The surface covered by the binder was a largely helical, polar patch on a MerR family transcriptional regulator from Ligilactobacillus salivarius. It joined the amino-terminal stretch of the chain to a helix farther along, and it presented a mixture of carboxylates, amides and lysines. The binder was a nanobody of 112 residues.

Target sequence: MNIKKVSEQLGISSDTIRYYERIGLVPAISRDKNGVRNFTDIDIQRLDFIKCMRHAGLSIESLHEYMHLYSLNDDRTIPARKRILEEEAEKLDERIASLQETRAYLQHKIDVYESKLTKVADDLKLSE

Starting nanobody: EVQLVESGGGLVQAGGSLRLSCVASGIPIRFHRLAWYRQPPGNERDWVATIGGEEINYADSVKGRFTVSRDNAKNTLYLQMNSLEPEDTATYYCWDITTNIWGQGTLVTVSS

Here is the predicted structure of the unmutated complex.
Amino acid sequence: MNIKKVSEQLGISSDTIRYYERIGLVPAISRDKNGVRNFTDIDIQRLDFIKCMRHAGLSIESLHEYMHLYSLNDDRTIPARKRILEEEAEKLDERIASLQETRAYLQHKIDVYESKLTKVADDLKLSE
Amino acid sequence: EVQLVESGGGLVQAGGSLRLSCVASGIPIRFHRLAWYRQPPGNERDWVATIGGEEINYADSVKGRFTVSRDNAKNTLYLQMNSLEPEDTATYYCWDITTNIWGQGTLVTVSS
Repeated sequence: MNIKKVSEQLGISSDTIRYYERIGLVPAISRDKNGVRNFTDIDIQRLDFIKCMRHAGLSIESLHEYMHLYSLNDDRTIPARKRILEEEAEKLDERIASLQETRAYLQHKIDVYESKLTKVADDLKLSE
Repeated sequence: EVQLVESGGGLVQAGGSLRLSCVASGIPIRFHRLAWYRQPPGNERDWVATIGGEEINYADSVKGRFTVSRDNAKNTLYLQMNSLEPEDTATYYCWDITTNIWGQGTLVTVSS
């Protein structure tokens, strides 16, 4: 699969994909006879994971460490990989709690307007 | 032990519809990123659609005609294909990107 199709599937720019290759976040992508990058299923899986983790808020540094440990293909690195994900899950928990408070505030404002709309509707019925 | 089994393929006339199913076993797919691919006769596999969490993306060639969905209770991925064209003739595969497991495929033939 070429870089344009991978970019379409992942919803990230070709420049971002080249950047990830350049900084070593993914292994160098093999090229065909014409010098064109040829992405394998594993390449696409790695890029998809990176996209999801970046969207979840992982830094390039944390992801680089994770992907390096993963690439060693050694079960002894599993505790370190797990710890990286646990630390990010804790950061997500903090953001979720903050968003829940924001949502509660918005719900309060909505409830205030619901009461106002009910009063407006009731006043119109009485004026009839 | 993850296994994906596609079904629902068959022969359909141009303009018709089909619904493909991909039943997953071995693990829940709720948190997985899943895709549909297709392989036209004599061609390479081509991406069709991806679903993961609330994100759904379609290849330009199928936007507006195909709909991907997921039923977590049945552990099943669906592809609803409408307004089918002869160019949609292919073997359709589901791919669990998270585990890198492919189904064995289901053949769709669209006759003119």

Residues are numbered sequentially along each chain, not by an antibody scheme. All structures were models, and every effect on binding was predicted from them rather than measured.

At the outset, the nanobody's framework covered the amino-terminal stretch. Its Tyr37 lay against target Met1 and Gln9, hydrogen bonding to the latter, while its Trp47 rested on Glu8 and Gln9. Binder Asp46 paired with target Lys5, and binder Asp60 sat near the like charge of Glu8. Along the other helix, binder Trp95 and Trp102 met target Asp41, and CDR3 residues Ile97, Thr98 and Asn100 gathered around target Gln45. Arg33 of CDR1 formed a salt bridge with target Asp48, as did Glu55 of CDR2 with target Lys51. Each trial made substitutions in the best nanobody so far, called the parent.

In trial 1, Arg33→Glu/Thr98→Ser/Thr99→Ser made predicted binding much weaker. In the parent, Arg33 had paired with target Asp48 and touched Cys52, Thr98 had made a backbone hydrogen bond to target Gln45, and Thr99 had only grazed that residue. The variant could not be placed reliably on the target. Repulsion between the new glutamate and Asp48 was a plausible cause, although the serines could not be excluded.

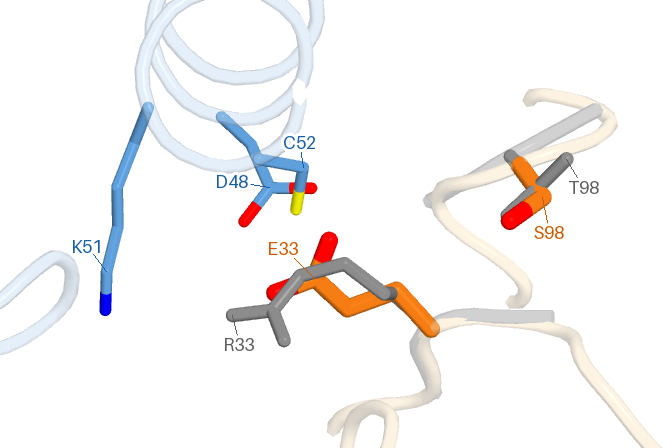
Arg33→Glu/Thr98→Ser overlaid on the parent's pose near target Asp48, Lys51 and Cys52, with old side chains gray, new ones orange and target residues blue. Here and below, any dashes link polar atoms that lie close in one sampled model; the description keeps to bonds found in a majority of the models.

The Glu55→Ser/Ile97→Leu variant of trial 2 showed reduced binding in the prediction. Serine, short and uncharged, gave up the salt bridge to target Lys51 and found no lasting replacement. Leucine kept the backbone hydrogen bond to target Gln45 and the contact with Asp48, but no longer packed against Gln45. Either loss could have contributed.

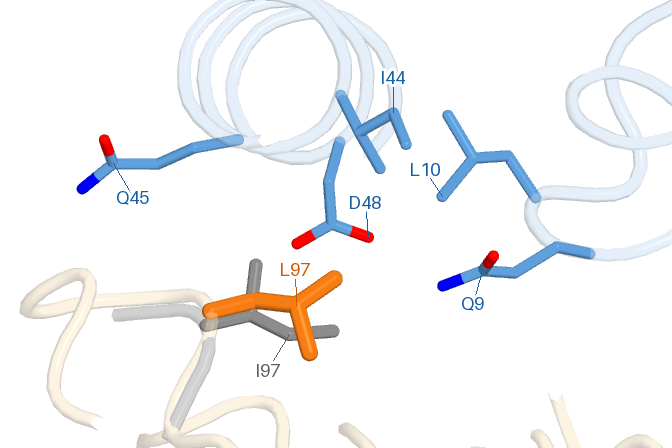
Ile97→Leu among target residues including Ile44, Gln45 and Asp48.

With Arg33→Lys/Thr98→Ser, in trial 3, predicted binding went down. Lysine preserved the salt bridge to target Asp48 and remained near the like charge of Lys51, but lacked arginine's contact with Cys52. Serine retained the backbone bond to target Gln45. These modest differences did not clearly explain the decline.

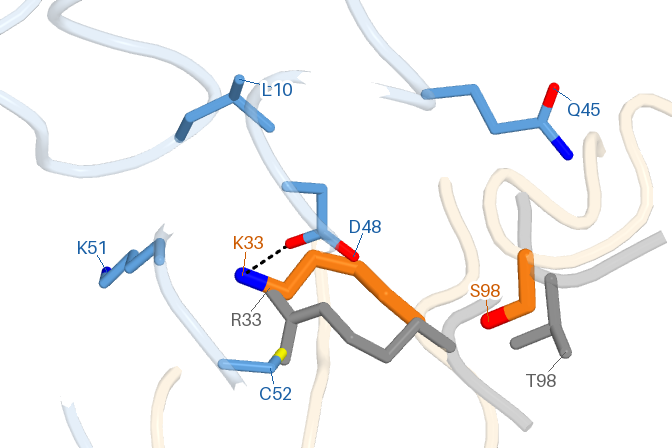
Arg33→Lys/Thr98→Ser beside target Gln45, Asp48, Lys51 and Cys52.

Against the parent, the Thr50→Tyr/Ile97→Leu variant of trial 4 lost heavily on predicted affinity. Thr50, in CDR2, had just brushed target Gln9, and Ile97 had lain against target Gln45 and Asp48. No dependable binding geometry emerged for the variant. Since Leu97 had been compatible with a defined complex in trial 2, suspicion fell on the tyrosine, whose ring may have lacked room.

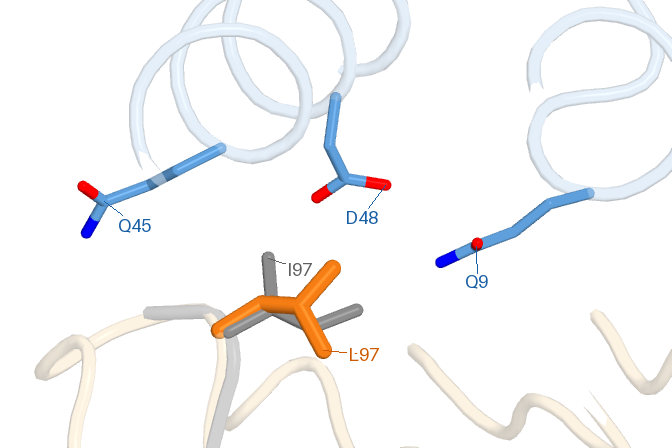
Ile97→Leu superimposed on the parent's pose, with target Gln9, Gln45 and Asp48.

In trial 5, the Thr50→Ile/Asn100→Lys variant was predicted to bind the target far worse. Isoleucine replaced a hydroxyl near target Gln9 with hydrocarbon, and lysine put a long, charged chain where a compact amide had rested on target Gln45. The modelled complex was too uncertain to show which change mattered.

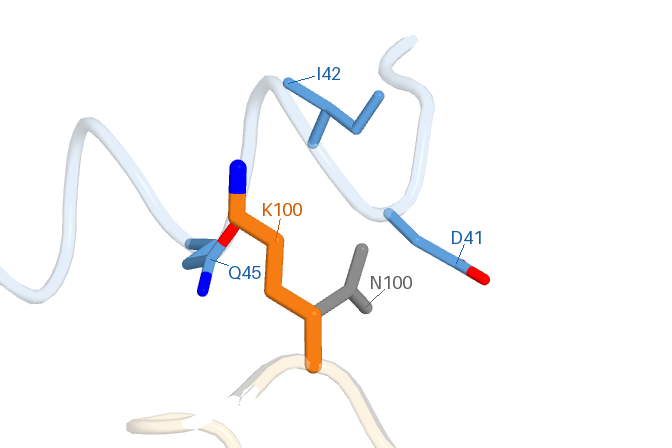
Asn100→Lys laid over the parent's pose near target Asp41, Ile42 and Gln45.

Arg33→His/Ile97→Val/Asn100→Arg made computed binding much weaker in trial 6. Histidine, shorter than arginine and mostly neutral, was unlikely to sustain the salt bridge to target Asp48. Valine trimmed a side chain that had covered target Gln45 and Asp48, while the new arginine added bulk and charge near Gln45. These remained inferences, as the variant had no well-defined position on the target.

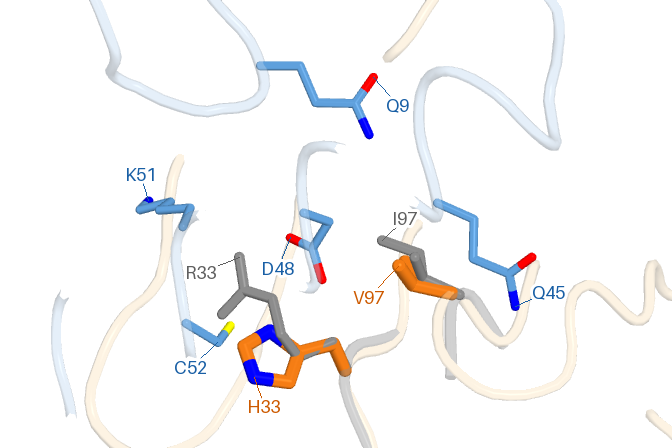
Arg33→His/Ile97→Val in the parent's pose, with target Gln45, Asp48, Lys51 and Cys52.

The Arg33→Tyr/Ile97→Met/Thr99→Met variant of trial 7 showed sharply reduced binding in the model. It removed the positive charge facing target Asp48 and exchanged branched side chains near Gln45 for flexible methionines. Its new contacts could not be assigned, but both lost charge pairing and a looser CDR3 were possible explanations.

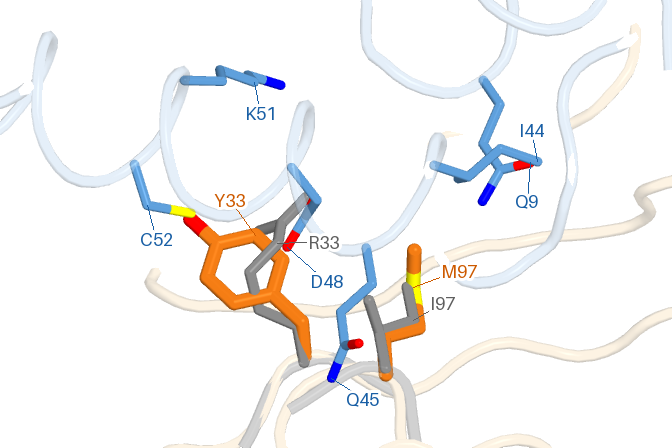
Arg33→Tyr/Ile97→Met overlaid on the parent's pose beside target Ile44, Gln45, Asp48 and Cys52.

In trial 8, with Arg33→Phe/Ile97→Tyr, predicted binding fell steeply. Both original side chains had touched target Asp48, and both became aromatic rings. Phenylalanine could offer that carboxylate neither a countercharge nor a conventional hydrogen bond, and tyrosine may have crowded the helix, although the modelled arrangement was too doubtful to confirm either idea.

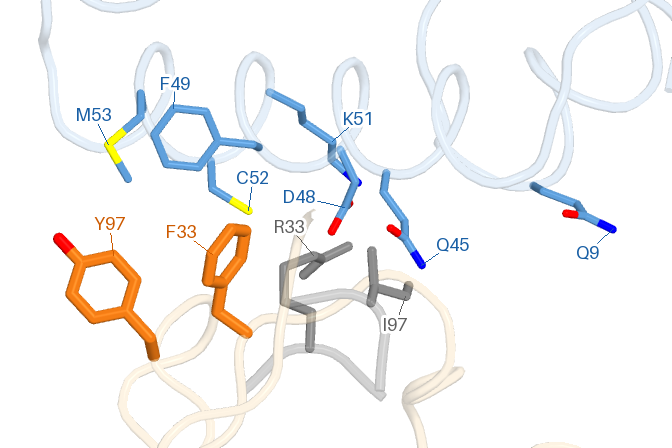
Arg33→Phe/Ile97→Tyr with target Gln45, Asp48, Phe49, Lys51 and Cys52.

The Arg33→Asn/Glu55→Thr/Thr98→His variant of trial 9 lost to the parent on computed affinity. Asparagine still lay against target Asp48, with a hydrogen bond in place of the salt bridge. Histidine kept the backbone bond to target Gln45 and added a hydrogen bond to Asp48. However, threonine abandoned target Lys51, and binder Trp102 ceased to pack against target Asp41. The new hydrogen bonds apparently did not repay these losses.

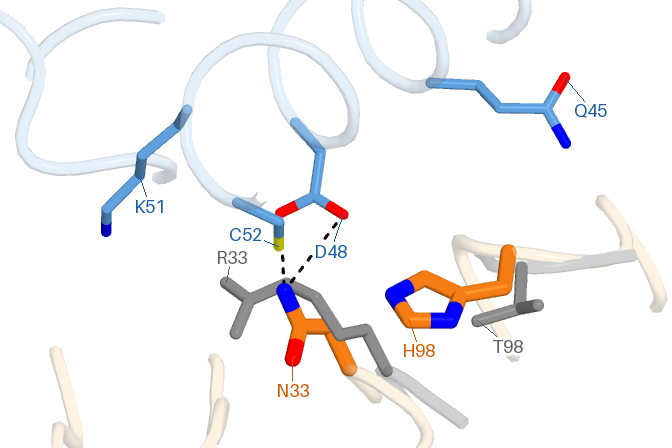
Arg33→Asn/Thr98→His facing target Gln45, Asp48, Lys51 and Cys52.

In trial 10, the Arg33→Tyr/Thr98→Val variant was predicted to bind much less well than the parent. No trustworthy complex was obtained. Thr98 had bonded to target Gln45 through its backbone, which valine could in principle also do, so the exchange of arginine for a ring beside target Asp48 seemed the likelier cause. The substitutions were not tested separately.

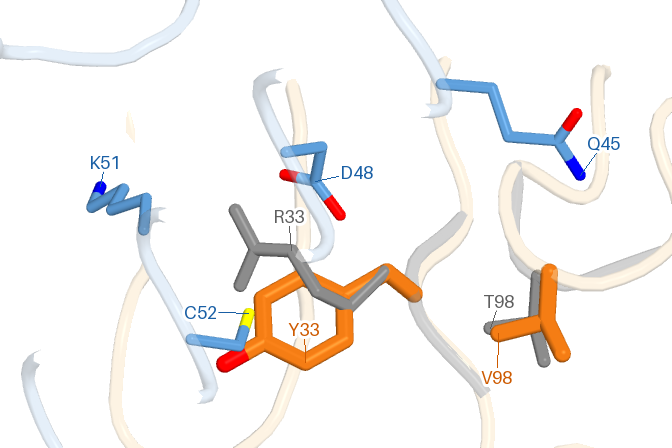
Arg33→Tyr/Thr98→Val superimposed on the parent's pose near target Gln45, Asp48, Lys51 and Cys52.

Ile97→Leu/Asn100→Lys, in trial 11, made modelled binding far weaker. Both parent residues had packed against target Gln45, and the variant's placement was unresolved. Leu97 had not had that effect in trial 2, whereas every variant so far with a positive charge at binder position 100 had. This suggested, without proving, that a long cationic side chain fitted poorly there.

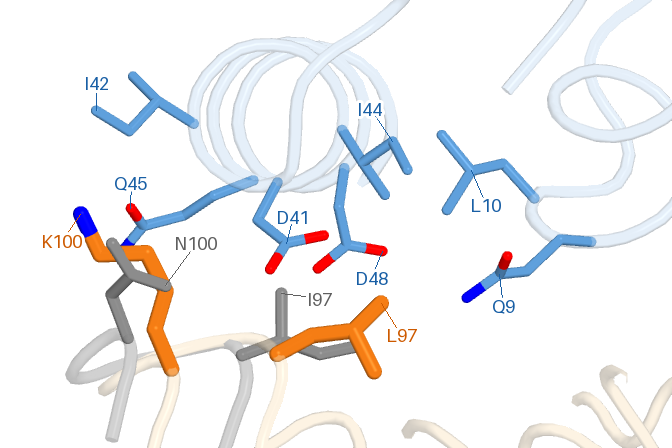
Ile97→Leu/Asn100→Lys alongside target Asp41, Ile42, Ile44, Gln45 and Asp48.

The Trp95→Met/Ile97→Tyr variant of trial 12 showed greatly reduced predicted binding. The broad indole of Trp95 had covered target Asp41 and Ile44, a surface that a slender methionine would struggle to match. Tyrosine at binder position 97 again added bulk near target Gln45 and Asp48. Without a credible structure for the complex, the two effects could not be distinguished.

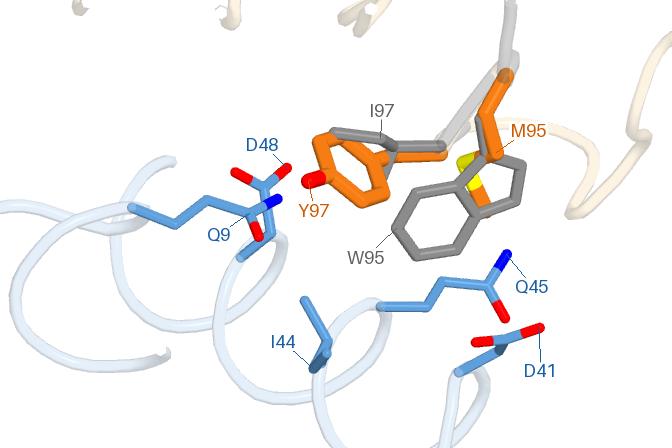
Trp95→Met/Ile97→Tyr laid over the parent's pose, with target Asp41, Ile44, Gln45 and Asp48.

With Arg33→Asn/Thr50→Leu, in trial 13, computed binding dropped a long way. The arginine that had paired with target Asp48 was gone, and the nanobody found no settled orientation. Asn33 had allowed one in trial 9, which pointed toward the leucine. Like tyrosine and isoleucine before it, leucine may have been too large or too hydrophobic for the space beside target Gln9.

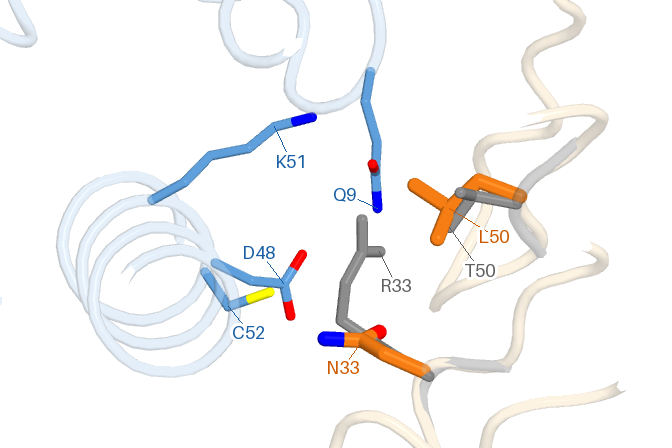
Arg33→Asn/Thr50→Leu in the parent's pose near target Gln9, Asp48, Lys51 and Cys52.

In trial 14, the Arg33→Glu/Trp95→Arg/Thr98→Tyr variant fell far behind the parent on predicted affinity. It set a negative charge opposite target Asp48, removed the indole from target Asp41 and Ile44, and enlarged a residue bonded to target Gln45. The new arginine might have paired with Asp41, but the model was too uncertain to support any such contact.

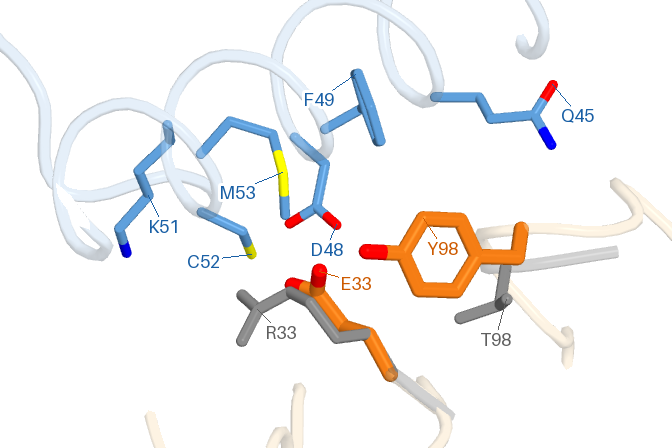
Arg33→Glu/Thr98→Tyr overlaid on the parent's pose beside target Gln45, Asp48, Phe49 and Cys52.

The Ile56→Lys/Thr99→Asn variant of trial 15 was predicted to bind the target better. Neither isoleucine nor lysine at CDR2 position 56 made a persistent contact, and Asn99 only skimmed target Gln45, as threonine had. Elsewhere, binder Ile97 gained packing against target Ile44 but lost its backbone bond to Gln45, and binder Arg33 lost its contact with target Cys52. These shifts gave no clear account of the improvement. Both substitutions were carried forward in the new parent.

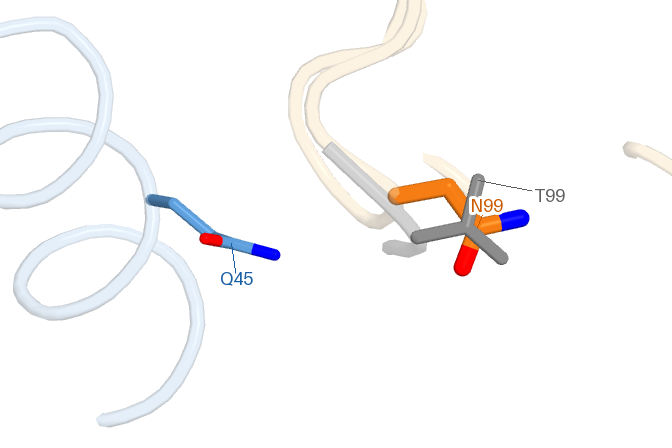
Thr99→Asn next to target Gln45.

In trial 16, Arg33→Ser/Gly52→Ser/Asn57→Arg made predicted binding stronger. In CDR2, Asn57 had made only glancing contact with the target from Glu8 to Gly11, whereas the longer arginine hydrogen bonded to the backbone of Glu8 and lay against Gly11. Ser52 lightly touched target Asp48 and Cys52, where glycine had made no consistent contact. Ser33 exchanged the salt bridge with Asp48 for a hydrogen bond and removed a positive charge from beside target Lys51. The new backbone contact and the relief of repulsion may both have helped, but no substitution could be credited alone. This variant became the parent.

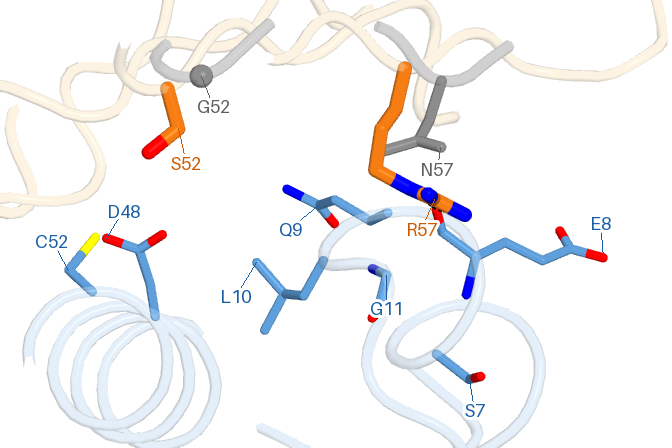
Gly52→Ser/Asn57→Arg with target Glu8, Gln9, Gly11, Asp48 and Cys52.

The Trp95→Lys/Ile97→Lys/Asn100→Val variant of trial 17 showed much poorer binding in the prediction. In the parent, Trp95 had covered target Asp41 and Ile44, Ile97 had rested on target Asp48, and Asn100 had been at the fringe of the interface. Lysines might have seemed suited to the nearby aspartates, yet the variant could not be positioned with confidence. Charge was probably a poor replacement for shaped nonpolar surface, and the parent was retained.

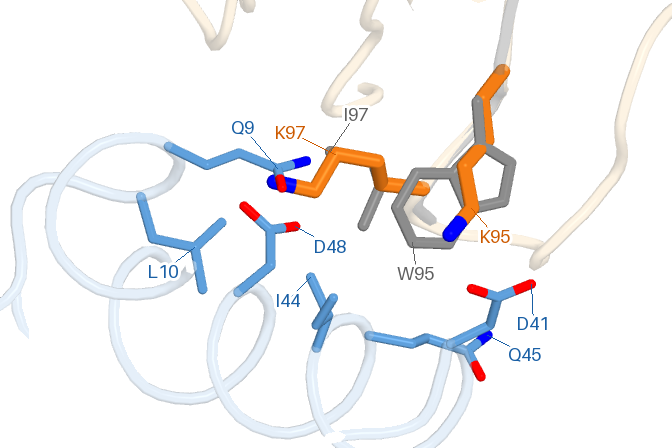
Trp95→Lys/Ile97→Lys superimposed on the parent's pose, with target Asp41, Ile44, Gln45 and Asp48.

The best design overall was that of trial 16, which carried Arg33→Ser/Gly52→Ser/Ile56→Lys/Asn57→Arg/Thr99→Asn. It was predicted to bind far better than the starting nanobody, and its interface was modelled with confidence.

Final nanobody: EVQLVESGGGLVQAGGSLRLSCVASGIPIRFHSLAWYRQPPGNERDWVATISGEEKRYADSVKGRFTVSRDNAKNTLYLQMNSLEPEDTATYYCWDITNNIWGQGTLVTVSS

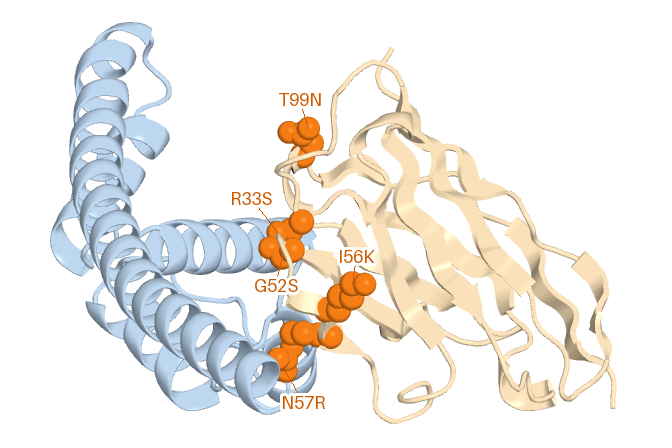
The whole final complex, with the target pale blue, the binder pale orange and the side chains that differ from the start as orange spheres.

On the target's amino-terminal stretch, the predictions favored a binder that combined aromatic cover with hydrogen bonds to the backbone. Binder Tyr37 and Trp47, which were never varied, lay over target Met1, Glu8 and Gln9. A small polar Thr50 bonded to the backbone of target Gln9 in the final complex, and a long Arg57 reached that of Glu8. On the other helix, the favored design kept binder Trp95 and Trp102 against target Asp41, a branched aliphatic Ile97 against target Asp48, the backbone of binder Thr98 bonded to target Gln45, and an acidic Glu55 opposite target Lys51. At binder position 33, a small hydrogen bond donor to Asp48 sufficed, at least alongside Ser52 and Arg57, so a positive charge was not essential.

The predictions disfavored binders with acidic or aromatic residues at 33, larger hydrophobic residues at 50, no carboxylate at 55, replacements for Trp95 or Ile97, or a positive charge at 100. Because every substitution was made in company with others, these preferences applied most securely to the combinations tried.